# Tuning a nanobody against an Arthrobacter NUDIX hydrolase

The target, an Arthrobacter NUDIX hydrolase: MTEAVLAATVVLLRDAPGGLEVLLLQRPAQARAFAGAWVFPGGKVDPEDFGPGEHDPNDGGASPERELLAARRAGVRETWEETGLRMNVDELAQLSVWIPGPHVPRRFRTLFFVAAAPSPEQPIVLNVGELEDYAWLHPETALARHGAGTMTLAPPTWVTLHWLSHCADTATALGQVRTGQPEVFQSRLREDADGRQFVLWPGDADYDDAGRGADPQARHRLEVTSLPWAYERNLGDWPRYFAAEPPATL

The starting nanobody: QVQLVESGGGLVQAGGSLRLSCAASGYTFSNYEMGWFRQAPGKEREGVAAMNINSGSTLYADSVKGRFTISRDKGKNTVYLQMDSLKPEDTATYYCAARSILDPHGTEPQWGQGTQVTVSS

A model of the two together, with the target as the first chain:
């Protein structure tokens, strides 16, 4: 089994009139002729993100604690490279881990972090060689654009925005992250007999192939058959978990 | 495990039209971006047109805007490229490509085998 590539993502937040805003970056479309997805700052963890003795490829890589630290360093480095914003590793709170399904030939395991944006004196200086655009958006605005088909989002970005749409401000979001445990999103794709398509996560009644023994009412899924996507979760308490309440509408 | 089969290429005079088709199989179509790329001999493969199959949003290379139209038929899992006002510089092998919009980490596109388009003056 090929080892998954470690990556880090940094969800940068600020408070603005009308509520919480989050920084989104648009990847360029020109290299592939596909529409550029909107993503949070981030990228692969490089060997340089490990300190001396923290990663030994001859000894099975790094411990989970060393991987987490390297991912924090990668998050800080990638945020600087992409946006010019300077962060400290201690400012990054771990939100979630996103793991692709088993047996995928190229697999990325991505650690998501949340942080308050640095002070207003640090302007965004976009890396135009690697990124097309940026925006500070209310999470519900980004979700509405995605539902209208004018903003491309991947499921991790969408689910994170869904959670943020229920947070009034940066302090609320960071407080939830710091008092909880990081959510693990090990994704599995499913299609039902009616042709509906889902991304399932652990705890969902249909997550295991057999489905036996699971609570038949348990849900942790995103229906992606058509726009808008619909998130359904009834595991754990709101708001410490990604809940399936619809976002606020216009 | 998407399989892509292009058809509709051929020889056409400058100013003429062709319609390329790309039939997709092996997975339900609606959660892909699909597009057309082309490669002339000795040149790099370049993007021509793309579509988010779910939303219908499209993107075109500047060199083909106003002349080419990408479209889809969700019921047939097929994407089309209508090519009008063809020029000799449009001569290339045209490839269909598909990329899942559900992959949180991005993936290399899946490619078709290509279909030749030759535009004579």
């Amino acid at each position: 089994m090929t080892e998954a590539v470690l990556a880090a993502t940094v969800v940068l937040l600020r408070d603005a009139p009308g509520g919480l805003e989050v920084l989104l970056l648009q990847r360029p479309a020109q290299a592939r002729a596909f529409a550029g997805a909107w993503v949070f700052p981030g990228g692969k963890v490089d060997p340089e993100d490990f300190g001396p003795g923290e990663h030994d490829p001859n000894d099975g890589g790094a411990s989970p604690e060393r991987e987490l630290l390297a991912a924090r360093r990668a998050g800080v480095r990638e945020t600087w490279e992409e946006t010019g914003l300077r962060m400290n590793v201690d400012e990054l709170a771990q939100l979630s881990v996103w793991i692709p399904g088993p047996h995928v030939p190229r697999r990325f395991r991505t650690l998501f972090f949340v942080a308050a944006a640095p002070s207003p004196e640090q302007p965004i200086v976009l890396n135009v060689g690697e990124l097309e655009d940026y925006a500070w958006l209310h999470p519900e605005t980004a979700l509405a654009r995605h539902g209208a088909g004018t903003m491309t989002l991947a499921p991790p970005t969408w689910v994170t925005l869904h959670w943020l749409s229920h947070c009034a401000d940066t302090a609320t979001a960071l407080g939830q992250v710091r008092t909880g445990q990081p959510e693990v999103f090990q994704s599995r794709l499913r299609e039902d007999a009616d042709g509906r398509q889902f991304v399932l996560w652990p705890g969902d009644a249909d997550y295991d192939d057999a489905g036996r023994g699971a609570d038949p009412q348990a849900r942790h899924r995103l229906e992606v058959t058509s726009l808008p996507w619909a998130y359904e979760r009834n595991l754990g308490d709101w708001p410490r978990y990604f809940a399936a309440e619809p976002p606020a509408t216009l | 495990q998407v399989q892509l089969v292009e058809s509709g290429g051929g020889l056409v005079q400058a100013g003429g039209s062709l319609r390329l088709s790309c039939a997709a199989s092996g997975y339900t179509f609606s959660n892909y971006e699909m597009g057309w790329f082309r490669q002339a001999p000795g040149k790099e493969r370049e993007g021509v047109a793309a579509m988010n199959i779910n939303s219908g949003s499209t993107l075109y290379a500047d060199s083909v805007k106003g002349r080419f139209t990408i479209s889809r038929d969700k019921g047939k899992n097929t994407v089309y490229l209508q090519m009008d006002s063809l020029k000799p510089e449009d001569t290339a092998t045209y490839y269909c490509a598909a990329r899942s919009i559900l992959d949180p980490h991005g993936t290399e596109p899946q490619w078709g085998q290509g279909t030749q388009v030759t535009v004579s003056s």

The site on the target includes loops around Phe34 and Gly149, a Val224–Leu227 loop beside Trp229, and a patch around Thr110, Phe112 and Pro156. Numbering runs sequentially along each chain, not by an antibody scheme. Nothing here was assayed: all structures and effects on binding are model predictions.

Each round changes the parent, the best design so far.

## Round 1: Asn54Gln

Asn54, in CDR2, rests against the target's Leu227. Would glutamine bind less well?

No, it is predicted to bind better, and becomes the parent. Gln54 hydrogen-bonds to the target's Trp229 and the Val224 and Thr225 backbone, while packing against Ser226 and Leu227. One extra methylene probably brings the amide within reach of these partners.

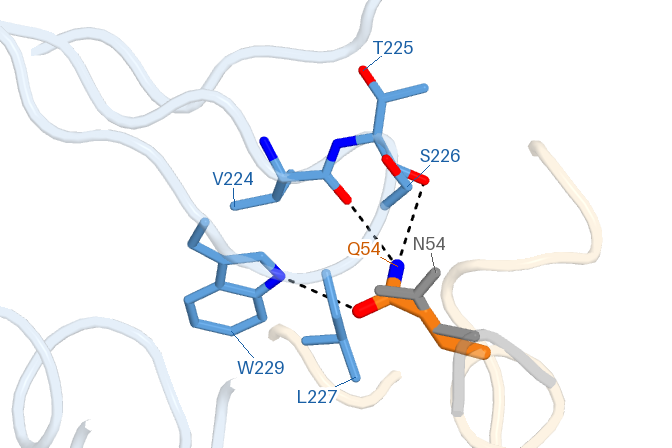
Asn54Gln beside target residues Val224–Leu227 and Trp229, with the old side chain gray, the new one orange and the target blue. These views use one predicted model apiece and draw its polar contacts as dashes; the discussion ignores those that don't recur across predictions.

## Round 2: Asn31Val

Asn31, in CDR1, grazes the target's Gln197 and Val224. Is valine likely to gain or lose affinity?

Neither; predicted affinity holds, and the parent stays. Val31 packs against Val224, apparently an even trade for the amide.

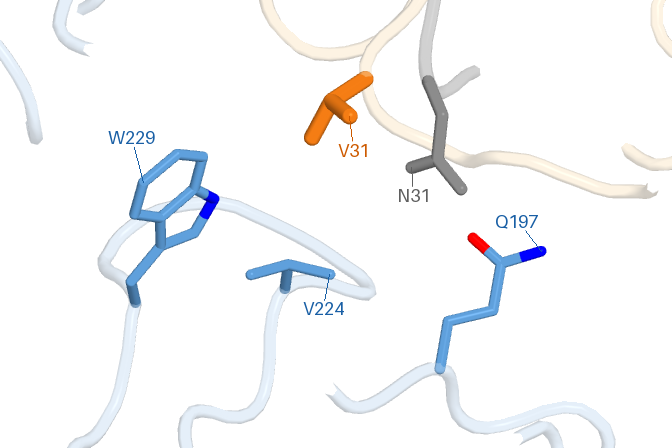
Asn31Val with the target's Gln197, Val224 and Trp229.

## Round 3: Ser55Asn

Ser55, in CDR2, sits against the target's Gly149. Does asparagine make a stronger binder, a weaker one, or no difference?

A weaker one, by prediction. Asn55 leans on the target's Leu227 instead, and two hydrogen bonds to target backbone disappear: Gln54 to Thr225 and Ser57 to Gly149. The larger side chain may displace CDR2.

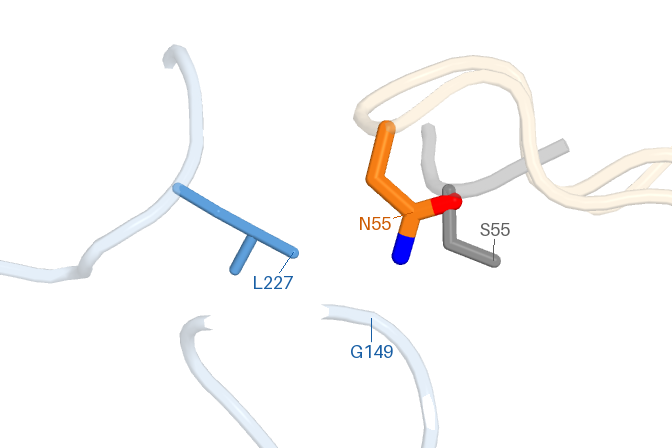
Ser55Asn with the target's Gly149 and Leu227.

## Round 4: Tyr27Trp and Ser55Asp

Tyr27, in CDR1, brushes the target's His103, while Ser55 meets its Gly149. What is the verdict on tryptophan and aspartate?

Unfavourable, with much weaker predicted binding. Trp27 packs against the target's His103 and Leu189, but Asp55 makes only glancing contact, and the same two hydrogen bonds vanish. That echo makes position 55 a suspect, though the changes are not separated.

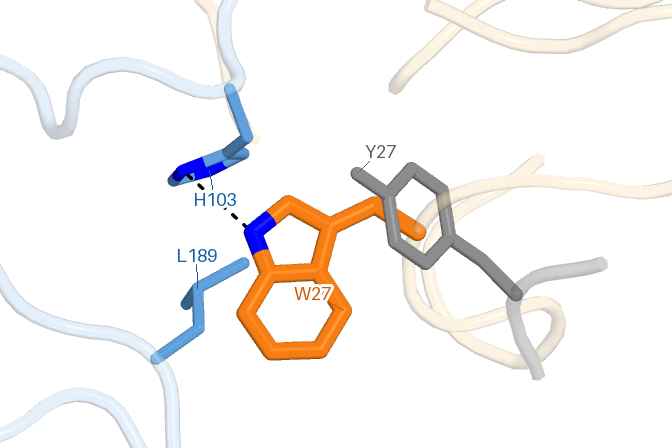
Tyr27Trp with the target's His103 and Leu189.

## Round 5: Ser30Gly and Ser57Asn

Ser30, in CDR1, lightly touches the target's Thr225; Ser57, in CDR2, hydrogen-bonds to its Gly149 backbone. How does this pair alter the interaction?

The modelled interaction is about the same, so the parent stays. Gly30 has no lasting contact, Asn57 keeps the Gly149 bond, and the binder's Asn31 gains one to Gln197. Either small polar residue seems workable at 57.

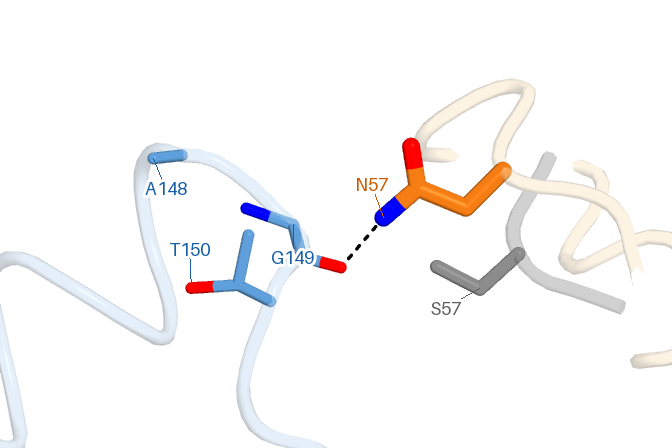
Ser57Asn with the target's Ala148, Gly149 and Thr150.

## Round 6: Asn52Tyr

Asn52, in CDR2, has no lasting target contact. Does tyrosine favour or disfavour complex formation?

Formation is predicted to be strongly disfavoured. Tyr52 reaches the target's Leu227, and the binder's Glu33 gains a bond to the Ala35 backbone. However, Gln54 loses Thr225 and Ser226, and Ser57 loses Gly149. The ring probably crowds its neighbours out of position.

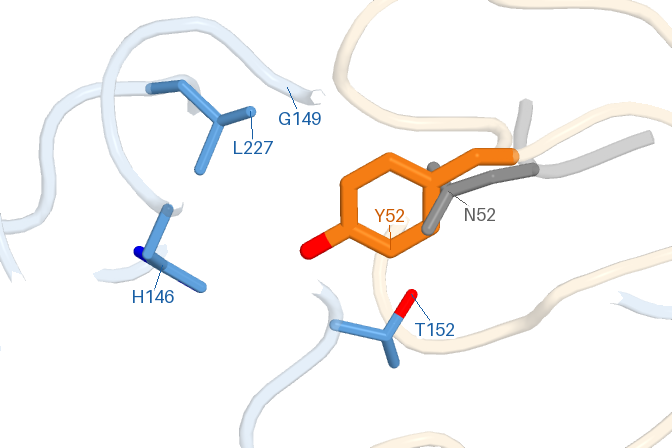
Asn52Tyr with the target's His146, Gly149, Thr152 and Leu227.

## Round 7: Ser30Asn

Ser30 only skims the target's Thr225. Would asparagine bind less well?

No, predicted binding improves, and this becomes the parent. Asn30 hydrogen-bonds to the Thr225 backbone, plausibly thanks to its longer reach. Three more bonds appear from binder to target: Asn31 to Gln197, Arg99 to Gln30, and the Pro104 backbone to Arg27.

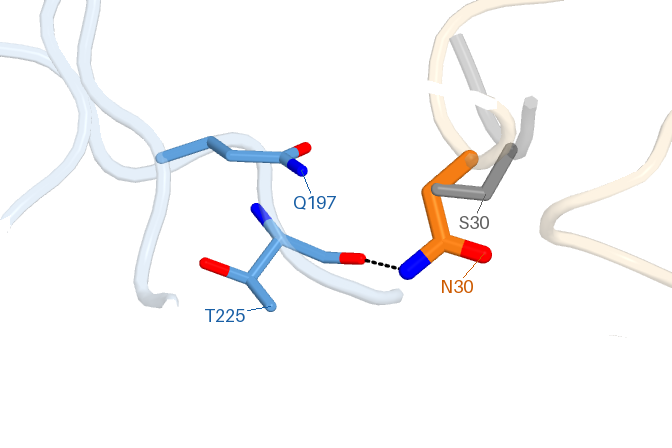
Ser30Asn with the target's Gln197 and Thr225.

## Round 8: Asn30Ser and Gln54Tyr

Asn30 bonds to the target's Thr225 backbone, and Gln54 to its Val224 backbone and Trp229. Are serine and tyrosine likely to gain or lose affinity?

They are predicted to lose a great deal. Ser30 bonds to the target's Gln197, while Tyr54 packs against Leu227 and Trp229 without glutamine's hydrogen bonds. Ser55 and Ser57 both let go of Gly149. Undoing the last gain probably explains part of the drop, and the bulky ring may explain the rest.

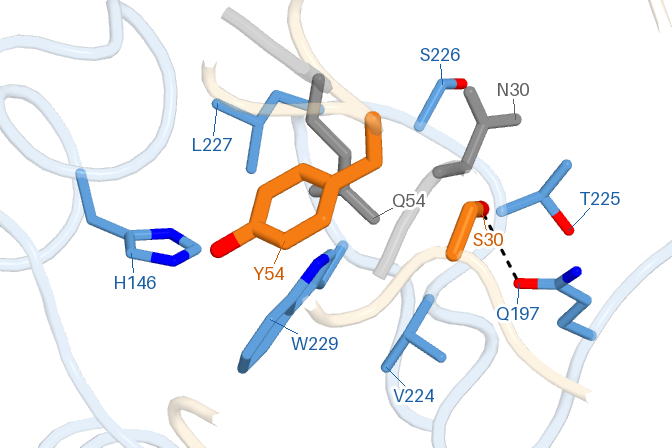
Gln54Tyr and Asn30Ser with the target's His146, Gln197, Val224–Leu227 and Trp229.

## Round 9: Ser55Asn

Ser55 still lies against the target's Gly149. With Asn30 in the parent, is the asparagine variant stronger, weaker or unchanged?

Weaker again in the model. Asn55 touches the target's Leu227 and bonds to the Gly149 backbone, but Ser57 loses its own bond there, and CDR3 loses bonds to the target's Gln30 and Arg27. Serine's small size seems to matter.

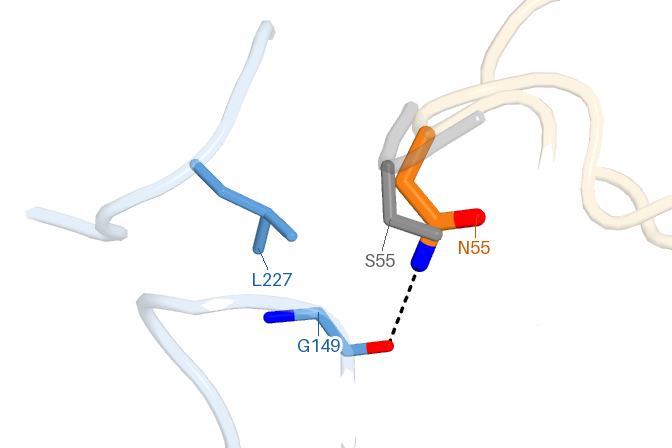
Ser55Asn beside the target's Gly149 and Leu227.

## Round 10: Gln54Met and Leu59Phe

Gln54 bonds to the target's Val224 and Trp229; Leu59, in CDR2, brushes its Arg32–Ala35 stretch. What is the verdict on two hydrophobic replacements?

Unfavourable: computed binding falls sharply. Met54 packs against the target's Ser226, Leu227 and Trp229, and Phe59 against Ala33, while both Gly149 contacts go. Methionine lacks glutamine's amide, a plausible cause, although Phe59 may share the blame.

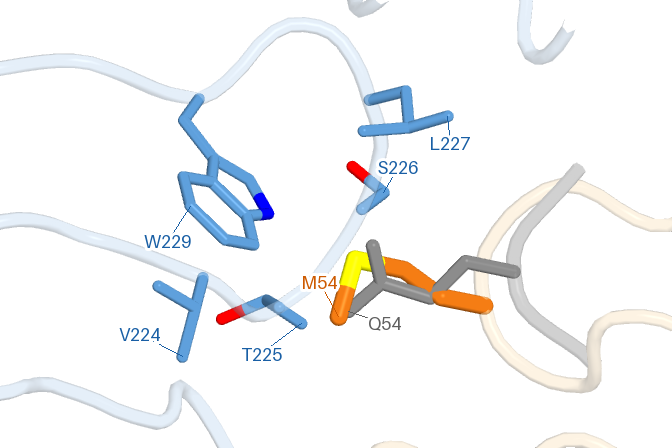
Gln54Met with the target's Val224–Leu227 and Trp229.

## Round 11: Ala98Trp

Ala98, at the base of CDR3, has only marginal contact with the target's Phe34. How does tryptophan alter the interaction?

Predicted binding is essentially unaltered, and the parent stays. Trp98 is just as marginal, so its bulk probably points away from the target. New CDR1 contacts with the target's Leu189 and Gln197 may offset two lost CDR3 hydrogen bonds.

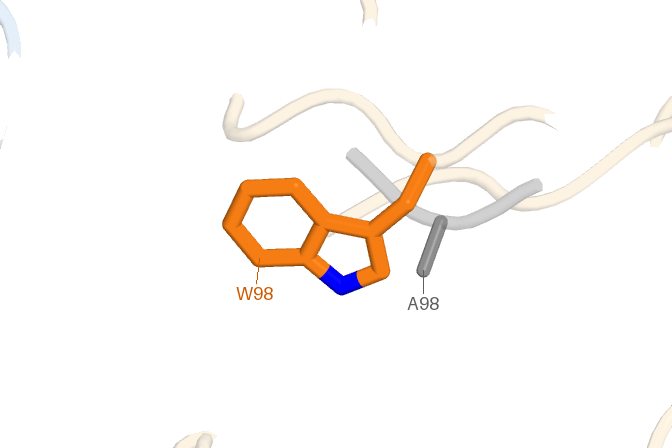
Ala98Trp, with no target residue close enough to be drawn.

## Round 12: Gly35Lys and Leu102Arg

Gly35, in CDR1, grazes the target's Phe34; Leu102, in CDR3, nestles against its Pro155, Val224 and Trp229. Do two positive charges favour or disfavour the complex?

They strongly disfavour it in the prediction, which finds no reliable binding arrangement. Arginine may suit that hydrophobic pocket poorly, or lysine may not fit where glycine sat; there are no dependable contacts to decide between them.

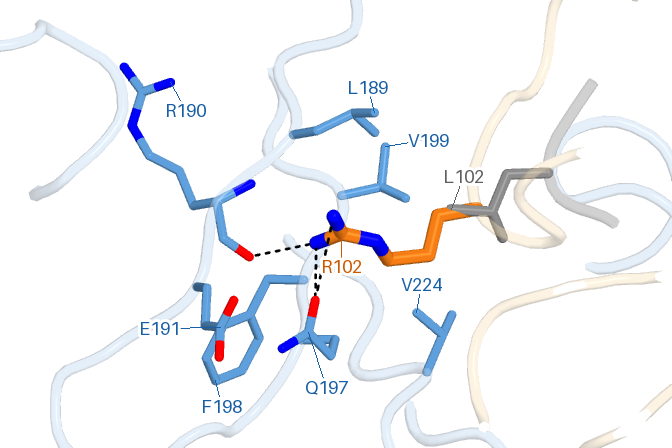
Leu102Arg with the target's Leu189–Glu191, Gln197–Val199 and Val224.

## Round 13: Ile101Tyr and Glu108Arg

In CDR3, Ile101 skims the target's Leu153–Pro155 and Trp229, while Glu108 has no lasting contact. Would this variant bind less well?

Yes, it is expected to bind far less well. Tyr101 packs against the target's Thr152 and Trp229, Arg108 finds no partner, and CDR3 loses its bonds to the target's Arg27 and Gln30. Either the ring or the charge reversal could be shifting the loop.

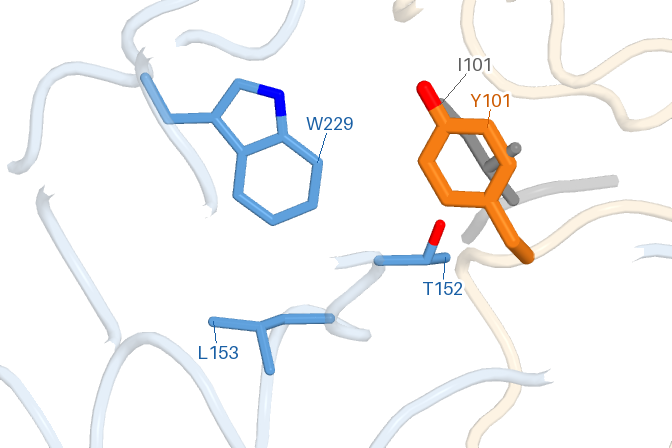
Ile101Tyr with the target's Thr152, Leu153 and Trp229.

## Round 14: Asp103Glu and Pro104Leu

In CDR3, Asp103 brushes the target's Val104, Pro105 and Ala154. The binder's Pro104 rests on Pro156 and bonds through its backbone to Arg27. Is this pair likely to gain or lose affinity?

It is predicted to gain, and is carried forward. Glu103 packs against the target's Val104. Leu104 keeps proline's contacts and adds Thr110 and Phe112, plausibly filling a largely hydrophobic patch, though neither change is tested alone.

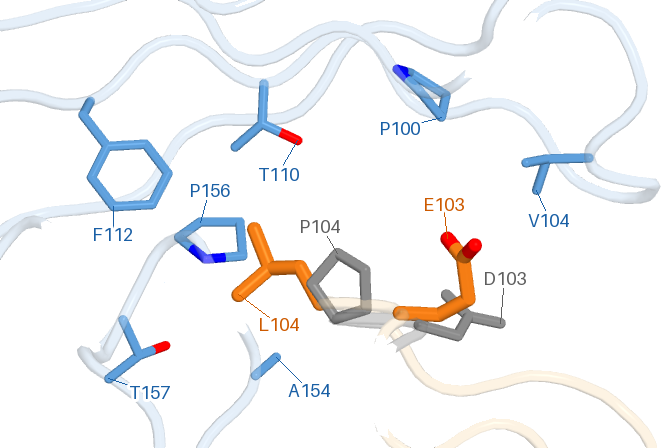
Pro104Leu and Asp103Glu with the target's Pro100, Val104, Thr110, Phe112, Ala154, Pro156 and Thr157.

## The resulting design

The best design overall: QVQLVESGGGLVQAGGSLRLSCAASGYTFNNYEMGWFRQAPGKEREGVAAMNIQSGSTLYADSVKGRFTISRDKGKNTVYLQMDSLKPEDTATYYCAARSILELHGTEPQWGQGTQVTVSS

It carries Ser30Asn, Asn54Gln, Asp103Glu and Pro104Leu. Its predicted binding is far better than the starting nanobody's, with moderate confidence in the modelled interface.

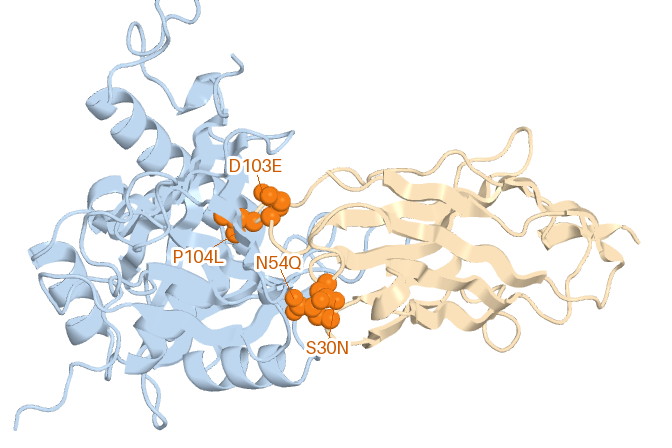
The final complex, with the target pale blue, the binder pale orange and the changed side chains as orange spheres.

## What this target wants

The predictions favour polar side chains with the right reach near the target's Val224–Trp229 stretch: glutamine at binder position 54 and asparagine at 30, although Asn30's own bond does not persist in the final model. Facing the target's Gly149, they favour serine at 55 and a small hydrogen-bonding residue at 57.

Hydrophobic packing carries much of the rest. The binder's Leu102 meets Pro155, Val224 and Trp229, while Leu104, introduced with Glu103, meets Thr110, Phe112 and Pro156. The binder's Phe37, Ala50, Arg99 and Pro109 surround the target's Phe34.

The models argue against enlarging position 55 or placing tyrosine at 52. Less certainly, because the changes came in pairs, they discourage replacing the amide at 54 with a hydrophobic group, tyrosine at 101, and positive charges at 35, 102 or 108. A new contact is a poor bargain when it costs the hydrogen bonds around it.